# Mutating a nanobody against a gammaproteobacterial glutaredoxin

The target was a glutaredoxin from Gammaproteobacteria, a member of a family of small thiol-based redox proteins.

Target sequence: MTEDSLVLYYREGCHLCEEMAALLFRGWPHLAERLSWRDVDSDAQWRERYGLKVPVLCLNDETICEYFADIERLSARFGAPANPL

Starting nanobody (VHH): AVQLQASGGGFVQPGGSLRLSCAASGFTSGLPFMGWFRQAPGKEREFVSSIFGLVDSTNYADSVKGRFTISRDNSKNTVYLQMNSLRAEDTATYYCAKGNNATLTEDNVYWGQGTQVTVSS

Folding the sequences together gives this model.
């Protein structure tokens, strides 16, 4: 099977990024375990594209959520959360 | 240049304890997971534990859960692995790693030199 590319763009010191991380680890732990975390300030293209939007969750370059978690969209794409949010 | 310096290995009796430490230097940003792998002679490298720097989430292999505890030094690039109730099967070279995901997969991980842990009577 081809594995999907799951990426979360973040910035250090970003409390919205921390909130999205906590929500993902609680509601979709197996998804959260597969994520690759990219610091937007470590790459000029990432900073330009995502720096004002962090946190940004992408699947195969499609933006799933940005800024705030979208529980409806996460549930539609990845199933109901494993734990109450 | 980036470095991961692992230390704290040694010889210990079954049921004993050791604490490993790993100091990271030269990293500027990114790679928010740090953790440990181990490799016994003739075996494949095995994930042991990791800690996420952003929210202090910890992960453990099933074989070490309840016996090992990963922690991080406040405001420093140092992680620790407290190893309790050690068994003969824990004998291995332990490698510190730093990467961008919870399981520290090989594609996005830096590795330090290993420290030997030997559990024997």
């Amino acid at each position: 099977m081809t594995e999907d590319s799951l990426v979360l763009y973040y910035r250090e010191g970003c409390h919205l990024c921390e909130e999205m991380a906590a929500l993902l680890f609680r509601g979709w732990p197996h998804l959260a375990e597969r994520l690759s975390w990219r610091d937007v300030d470590s790459d000029a293209q990432w900073r330009e594209r995502y720096g004002l939007k962090v946190p940004v969750l992408c699947l195969n370059d499609e933006t799933i959520c940005e800024y705030f978690a979208d529980i409806e969209r996460l549930s539609a794409r990845f199933g109901a959360p494993a734990n109450p949010l | 240049a980036v470095q991961l310096q692992a230390s704290g290995g040694g010889f210990v009796q079954p049921g004993g304890s050791l604490r490993l430490s790993c100091a990271a230097s030269g990293f500027t940003s990114g790679l928010p997971f740090m953790g440990w792998f181990r490799q016994a002679p003739g075996k494949e490298r095995e994930f042991v534990s990791s800690i996420f720097g952003l929210v202090d989430s910890t992960n453990y292999a099933d074989s070490v859960k309840g016996r090992f505890t990963i922690s991080r030094d406040n405001s420093k690039n140092t992680v620790y692995l407290q190893m309790n109730s050690l068994r003969a099967e824990d004998t291995a070279t332990y490698y510190c790693a730093k990467g961008n995901n919870a399981t520290l997969t090989e594609d996005n991980v830096y590795w330090g030199q290993g420290t030997q842990v030997t559990v024997s009577s």

Residues are numbered sequentially along each chain, not by an antibody scheme. The target site included Tyr10, Trp37 and Asp39 on strands, Glu18, Ala21, Ala22, Phe25 and Glu33 on helices, and Glu12 and Leu35 in loops.

In the starting binder, Pro32 and Phe33 of CDR1 and Phe52 and Leu54 of CDR2 gathered around target Trp37, with Pro32 also meeting target Tyr10. The backbones of binder Gly30 and Asn100 hydrogen-bonded to target Asp39 and Trp37, respectively, and binder Ala102 rested against target Glu33.

All structures were model-generated, and all binding effects were predicted from them rather than measured.

## Step 1: Pro32→Met/Val55→Ile/Asn100→Asp

This triple mutation was predicted to be deleterious, so the starting design remained the current lead. It altered the proline lying against target Tyr10 and Trp37, a CDR2 valine grazing target Glu18 and Ala21, and the CDR3 asparagine. The variant could not be placed reliably, and no single mutation could be blamed.

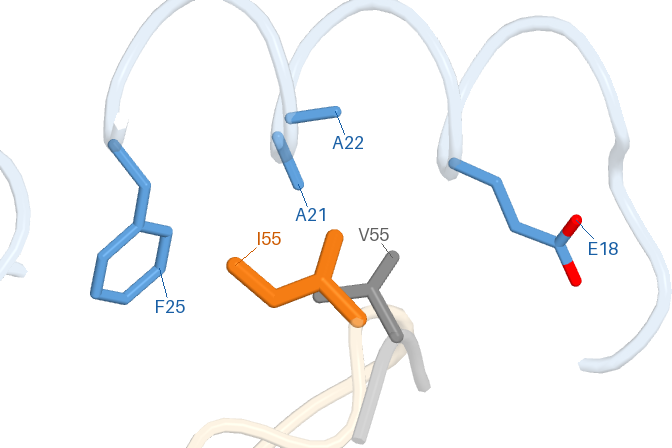
Val55→Ile, with the old side chain in gray, the new one in orange, and target Glu18, Ala21, Ala22 and Phe25 in blue. In every panel, a dashed line is a polar contact in that particular model; the text follows the consensus of the predictions, so the two can differ.

## Step 2: Asn100→Trp

Asn100→Trp alone was predicted to be deleterious and was dropped. The asparagine had paired backbone to backbone with target Trp37, whereas tryptophan left the binding mode uncertain. Its bulky indole may have kept the main chains apart.

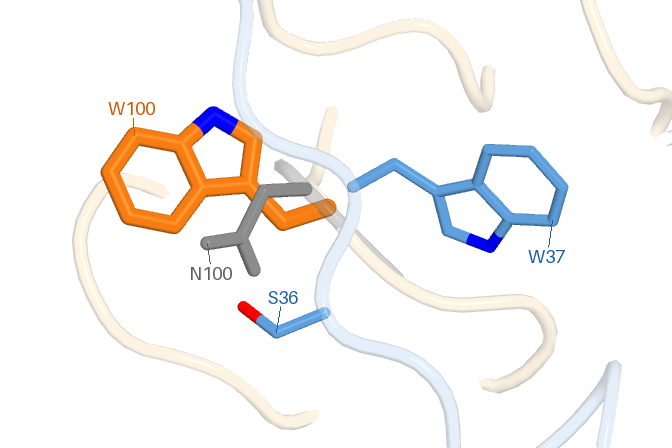
Asn100→Trp beside target Ser36 and Trp37.

## Step 3: Phe33→Leu/Leu54→Arg/Asn59→Glu

The prediction for this set was deleterious, and it was discarded. Binder Phe33 and Leu54 had both leaned on target Trp37, while Asn59 only brushed target Glu33. Removing a ring and adding charge plausibly disturbed that hydrophobic cluster, but there was no dependable complex to inspect.

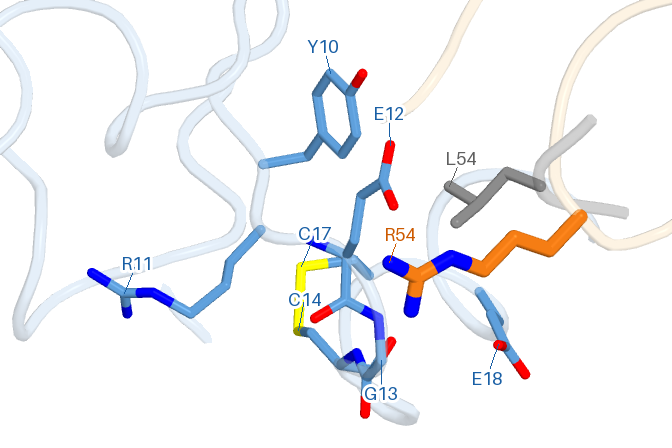
Leu54→Arg, overlaid on the earlier design's pose, near target Tyr10, Glu12 and Glu18.

## Step 4: Asn100→Leu

Leucine at binder position 100 was predicted to be deleterious, so asparagine stayed. No trustworthy pose emerged. Because leucine is close to asparagine in size, bulk alone seemed an insufficient explanation, and the polar amide may have helped shape CDR3 for pairing with target Trp37.

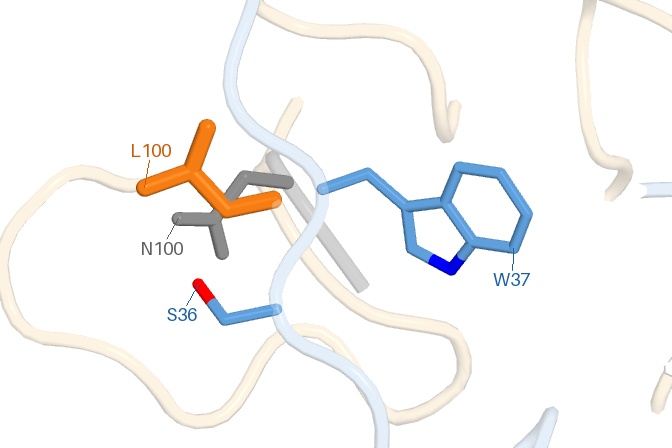
Asn100→Leu beside target Ser36 and Trp37.

## Step 5: Thr103→Tyr

Thr103→Tyr in CDR3 was predicted to be neutral and was not kept. Threonine had no persistent partner, while tyrosine lay against target Glu33 and hydrogen-bonded to it. Binder Leu54 lost its contact with target Trp37, possibly offsetting the gain.

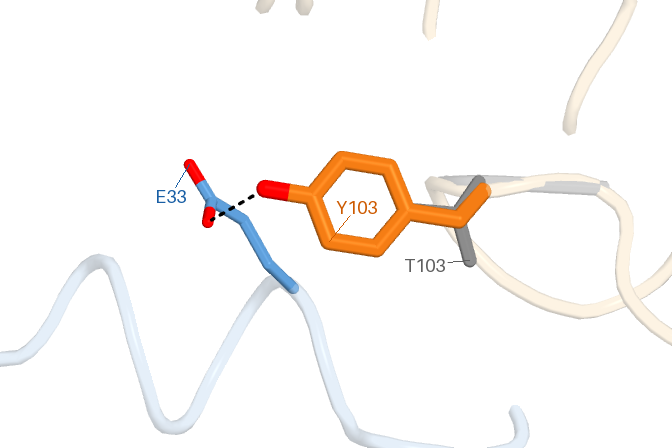
Thr103→Tyr with target Glu33.

## Step 6: Gly53→Lys

Gly53→Lys was predicted to be beneficial, and the variant became the current lead. This CDR2 glycine had made no lasting contact, but lysine formed a salt bridge with target Glu12. Its long, positively charged side chain probably suited the reach to that acidic loop residue.

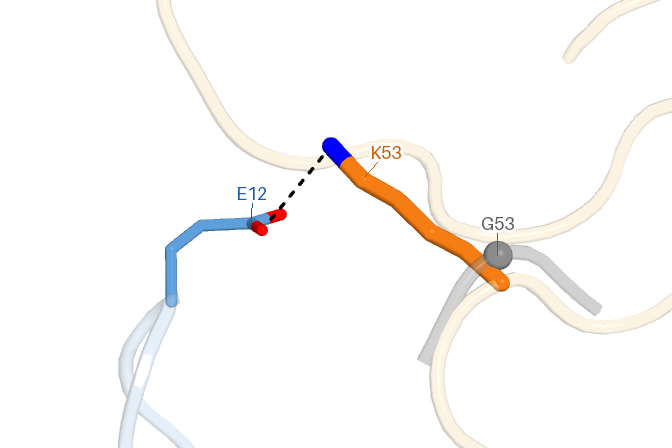
Gly53→Lys with target Glu12.

## Step 7: Gly30→His

Histidine in place of Gly30 had a deleterious predicted effect and was rejected. It kept the backbone hydrogen bond to target Asp39, added hydrogen bonds to target Tyr10 and Asp39, and pressed against target Glu12 and Asp39. These richer contacts did not explain the decline.

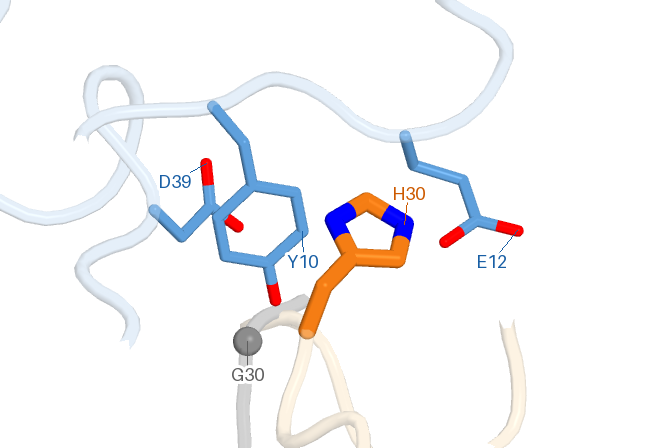
Gly30→His among target Tyr10, Glu12 and Asp39.

## Step 8: Ser29→Thr/Phe33→Pro/Val55→Tyr

Together these mutations were predicted to be strongly deleterious, and none was retained. In the current lead, Ser29 hydrogen-bonded to target Asp39, Phe33 contacted target Trp37, and Val55 sat against target Glu18, Ala21, Ala22 and Phe25. The variant had no convincing placement. Proline may have distorted CDR1, or tyrosine may have crowded the target helix.

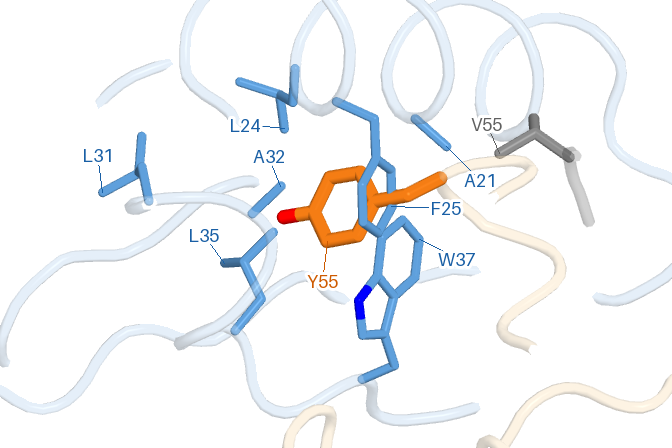
Val55→Tyr, overlaid on the earlier design's pose, near target Ala21, Leu24, Phe25 and Trp37.

## Step 9: Gly30→Met/Phe52→Leu/Ala102→Tyr

A strongly deleterious prediction ruled out this combination. Binder Gly30 had bonded to target Asp39, Phe52 had covered target Ala21, Phe25 and Trp37, and Ala102 had skimmed target Glu33. With the new pose unresolved, both the added bulk and the loss of the Phe52 ring were possible causes.

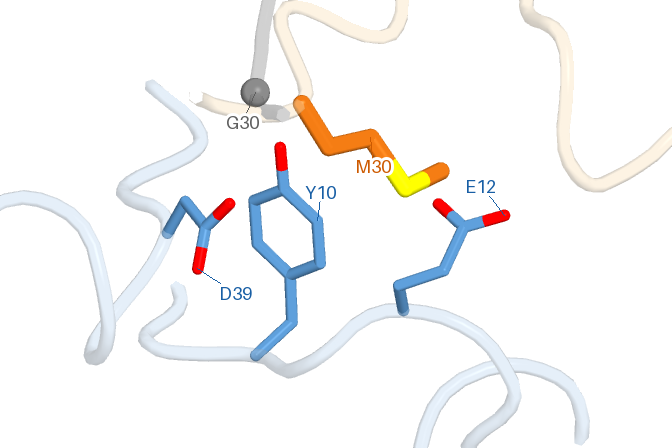
Gly30→Met near target Tyr10, Glu12 and Asp39.

## Step 10: Thr103→Tyr

On the Lys53 background, Thr103→Tyr was again predicted to be neutral and was left out. Tyrosine made the same packing contact and hydrogen bond with target Glu33, this time with no loss elsewhere. That bond may simply have been worth little, as is common where water competes for a carboxylate.

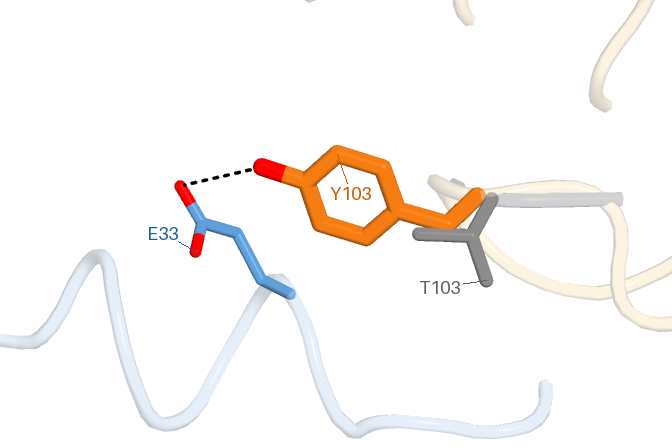
Thr103→Tyr beside target Glu33.

## Step 11: Phe52→Met/Val55→Ile/Ser57→Tyr

These CDR2 mutations were jointly predicted to be beneficial and entered the current lead. Binder Ile55 lay along target Glu18, Ala21 and Phe25, and Tyr57 took over serine's contact with Phe25. Met52 kept target Trp37 but gave up Ala21 and Phe25, and binder Leu54 slipped off Trp37. Greater nonpolar surface at positions 55 and 57 may have outweighed those losses.

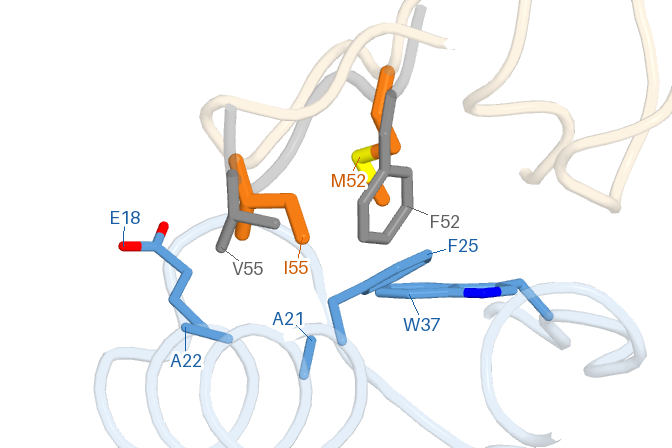
Val55→Ile and Phe52→Met with target Glu18, Ala21, Ala22, Phe25 and Trp37.

## Step 12: Ile55→Lys/Asn101→Ser/Ala102→Tyr

This variant was set aside, its predicted effect being strongly deleterious. Binder Lys55 only grazed target Glu18, losing isoleucine's packing along the helix. Ser101 stayed as marginal to target Leu35 as asparagine had been, and Tyr102 reached target Phe25 as well as Glu33. Placing a charge on a largely nonpolar helix face seemed the likeliest cost, though it was not isolated.

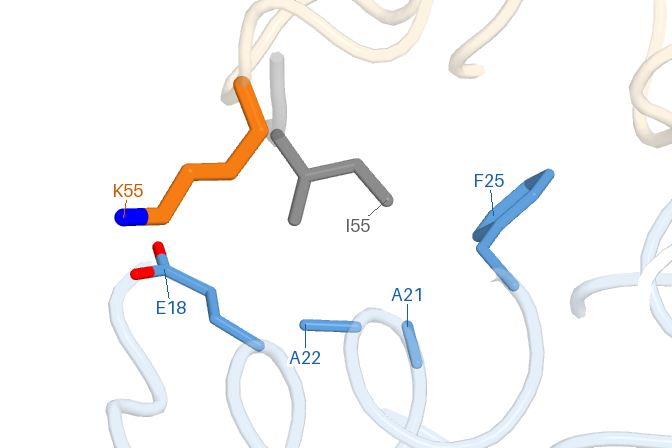
Ile55→Lys with target Glu18, Ala21, Ala22 and Phe25.

## Step 13: Met52→Phe

Returning position 52 to phenylalanine was predicted to be beneficial and was carried forward. The ring contacted both target Phe25 and Trp37, where methionine had reached only Trp37. Binder Lys53, Leu54 and Ile55 also gained packing against target Glu12, Trp37 and Ala22, respectively, suggesting that the rigid ring seated the whole loop. The gain in step 11 therefore probably came from Ile55, Tyr57 or both.

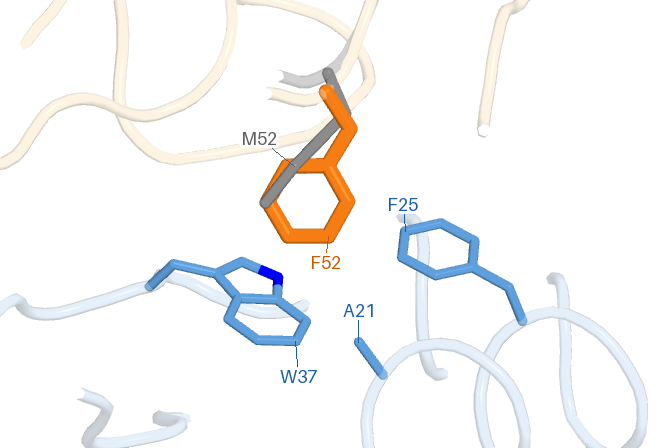
Met52→Phe with target Ala21, Phe25 and Trp37.

## Step 14: Leu31→Tyr/Leu54→Lys/Tyr57→Met

The trio was predicted to be strongly deleterious, leaving the current lead unchanged. Binder Lys54 exchanged leucine's packing against target Tyr10 and Trp37 for a salt bridge to Glu18. Met57 touched target Phe25 and Trp37, but binder Phe52 lost Phe25, and Tyr31 found no stable partner. The new ion pair apparently could not repay the lost hydrophobic contact.

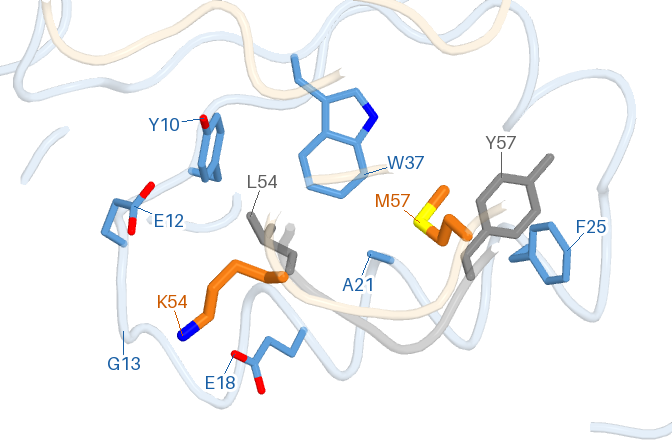
Leu54→Lys and Tyr57→Met near target Tyr10, Glu18, Phe25 and Trp37.

## Step 15: Gly30→Glu

Gly30→Glu was predicted to be deleterious, and glycine stayed. By now glycine only brushed target Tyr10, Glu12 and Asp39. Glutamate lay against Asp39 and brought its negative charge near Glu12, so repulsion probably contributed. Since histidine had also fared poorly, the position may additionally depend on glycine's small size or backbone freedom.

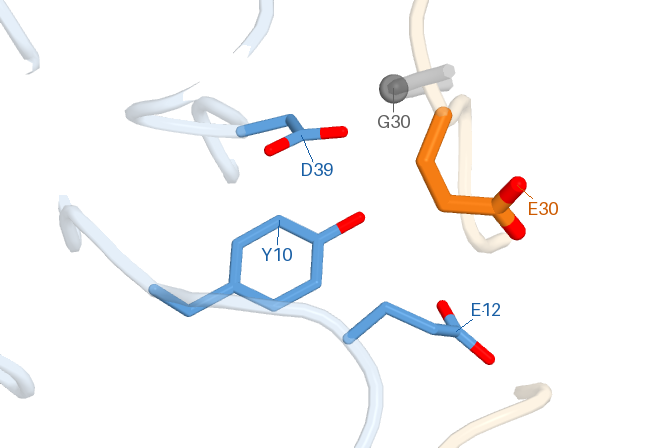
Gly30→Glu among target Tyr10, Glu12 and Asp39.

## Step 16: Leu31→Phe

The predicted effect of Leu31→Phe was neutral, so leucine was retained. Either side chain made only glancing contact with target Tyr10, suggesting that this CDR1 position offered a ring little to bury itself against.

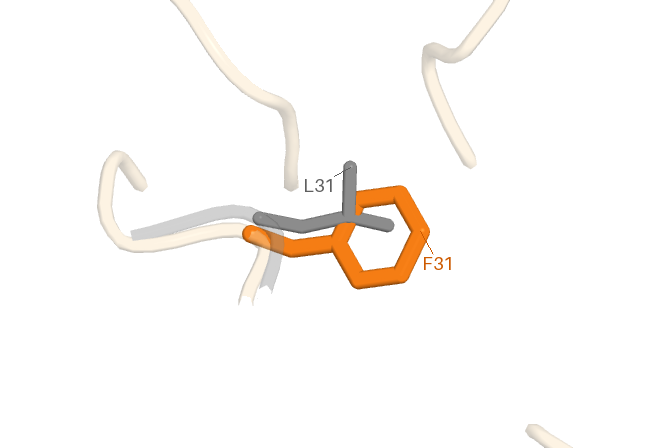
Leu31→Phe, with no target residue close enough to be drawn.

## Step 17: Phe52→Leu/Leu54→Ile/Thr103→Ile

These substitutions were predicted to be strongly deleterious and were dropped. Binder Leu52 still met target Phe25 and Trp37, Ile54 added target Glu18 to Tyr10 and Trp37, and Ile103 settled against target Glu33. Binder Lys53 lost its packing against target Glu12, but the contacts hardly accounted for so large a decline.

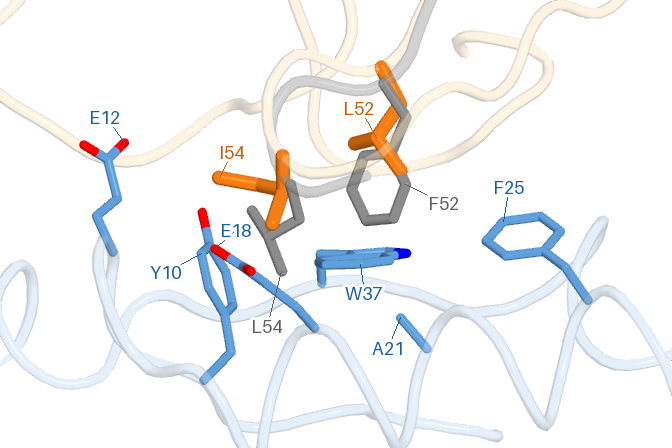
Leu54→Ile and Phe52→Leu near target Tyr10, Glu18, Phe25 and Trp37.

## Step 18: Pro32→Tyr

On its own, Pro32→Tyr was predicted to be strongly deleterious and was rejected. Proline had nestled against target Tyr10 and Trp37, while the tyrosine variant could not be positioned with confidence. The compact proline ring probably both fitted those aromatics and held CDR1 in shape.

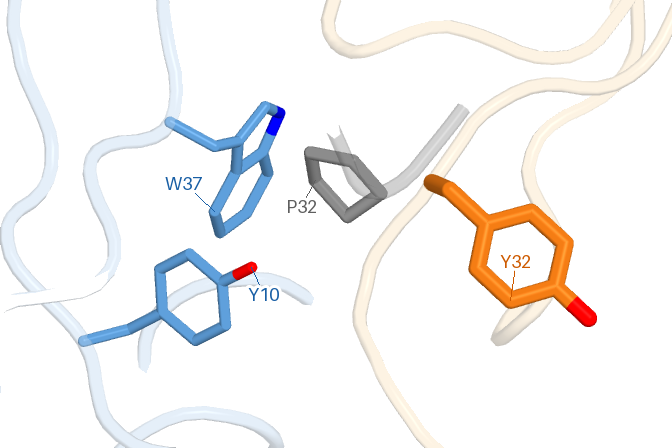
Pro32→Tyr with target Tyr10 and Trp37.

## The resulting design and the target's preferences

The best design came from step 13. It carried Gly53→Lys/Val55→Ile/Ser57→Tyr, had a confidently modelled interface, and was predicted to be far better than the start.

Final sequence: AVQLQASGGGFVQPGGSLRLSCAASGFTSGLPFMGWFRQAPGKEREFVSSIFKLIDYTNYADSVKGRFTISRDNSKNTVYLQMNSLRAEDTATYYCAKGNNATLTEDNVYWGQGTQVTVSS

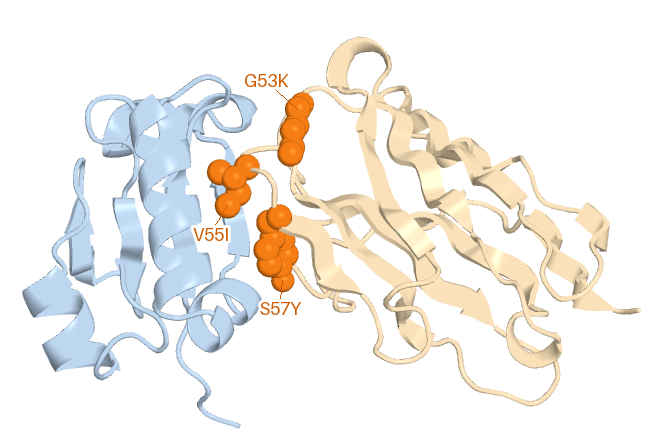
The final complex, with the target in pale blue, the binder in pale orange, and side chains that differ from the start as orange spheres.

The predictions favored a hydrophobic cluster over target Tyr10, Phe25 and Trp37, built from binder Pro32, Phe33, Phe52 and Leu54. Single mutations supported the compact proline at 32 and the aromatic ring at 52, while evidence for the other two came from contacts and combined mutations. Around this core, they favored binder Lys53 opposite target Glu12, the Ile55 and Tyr57 pair against the helix bearing target Phe25, Asn100 at the backbone pairing with target Trp37, and glycine at binder position 30.

They disfavored larger residues at binder positions 30 and 32, hydrophobic replacements at 100 and, less certainly, positive charges at 54 and 55. Extra polar contacts were not enough in themselves: the salt bridge predicted to help was the one added without giving up hydrophobic packing.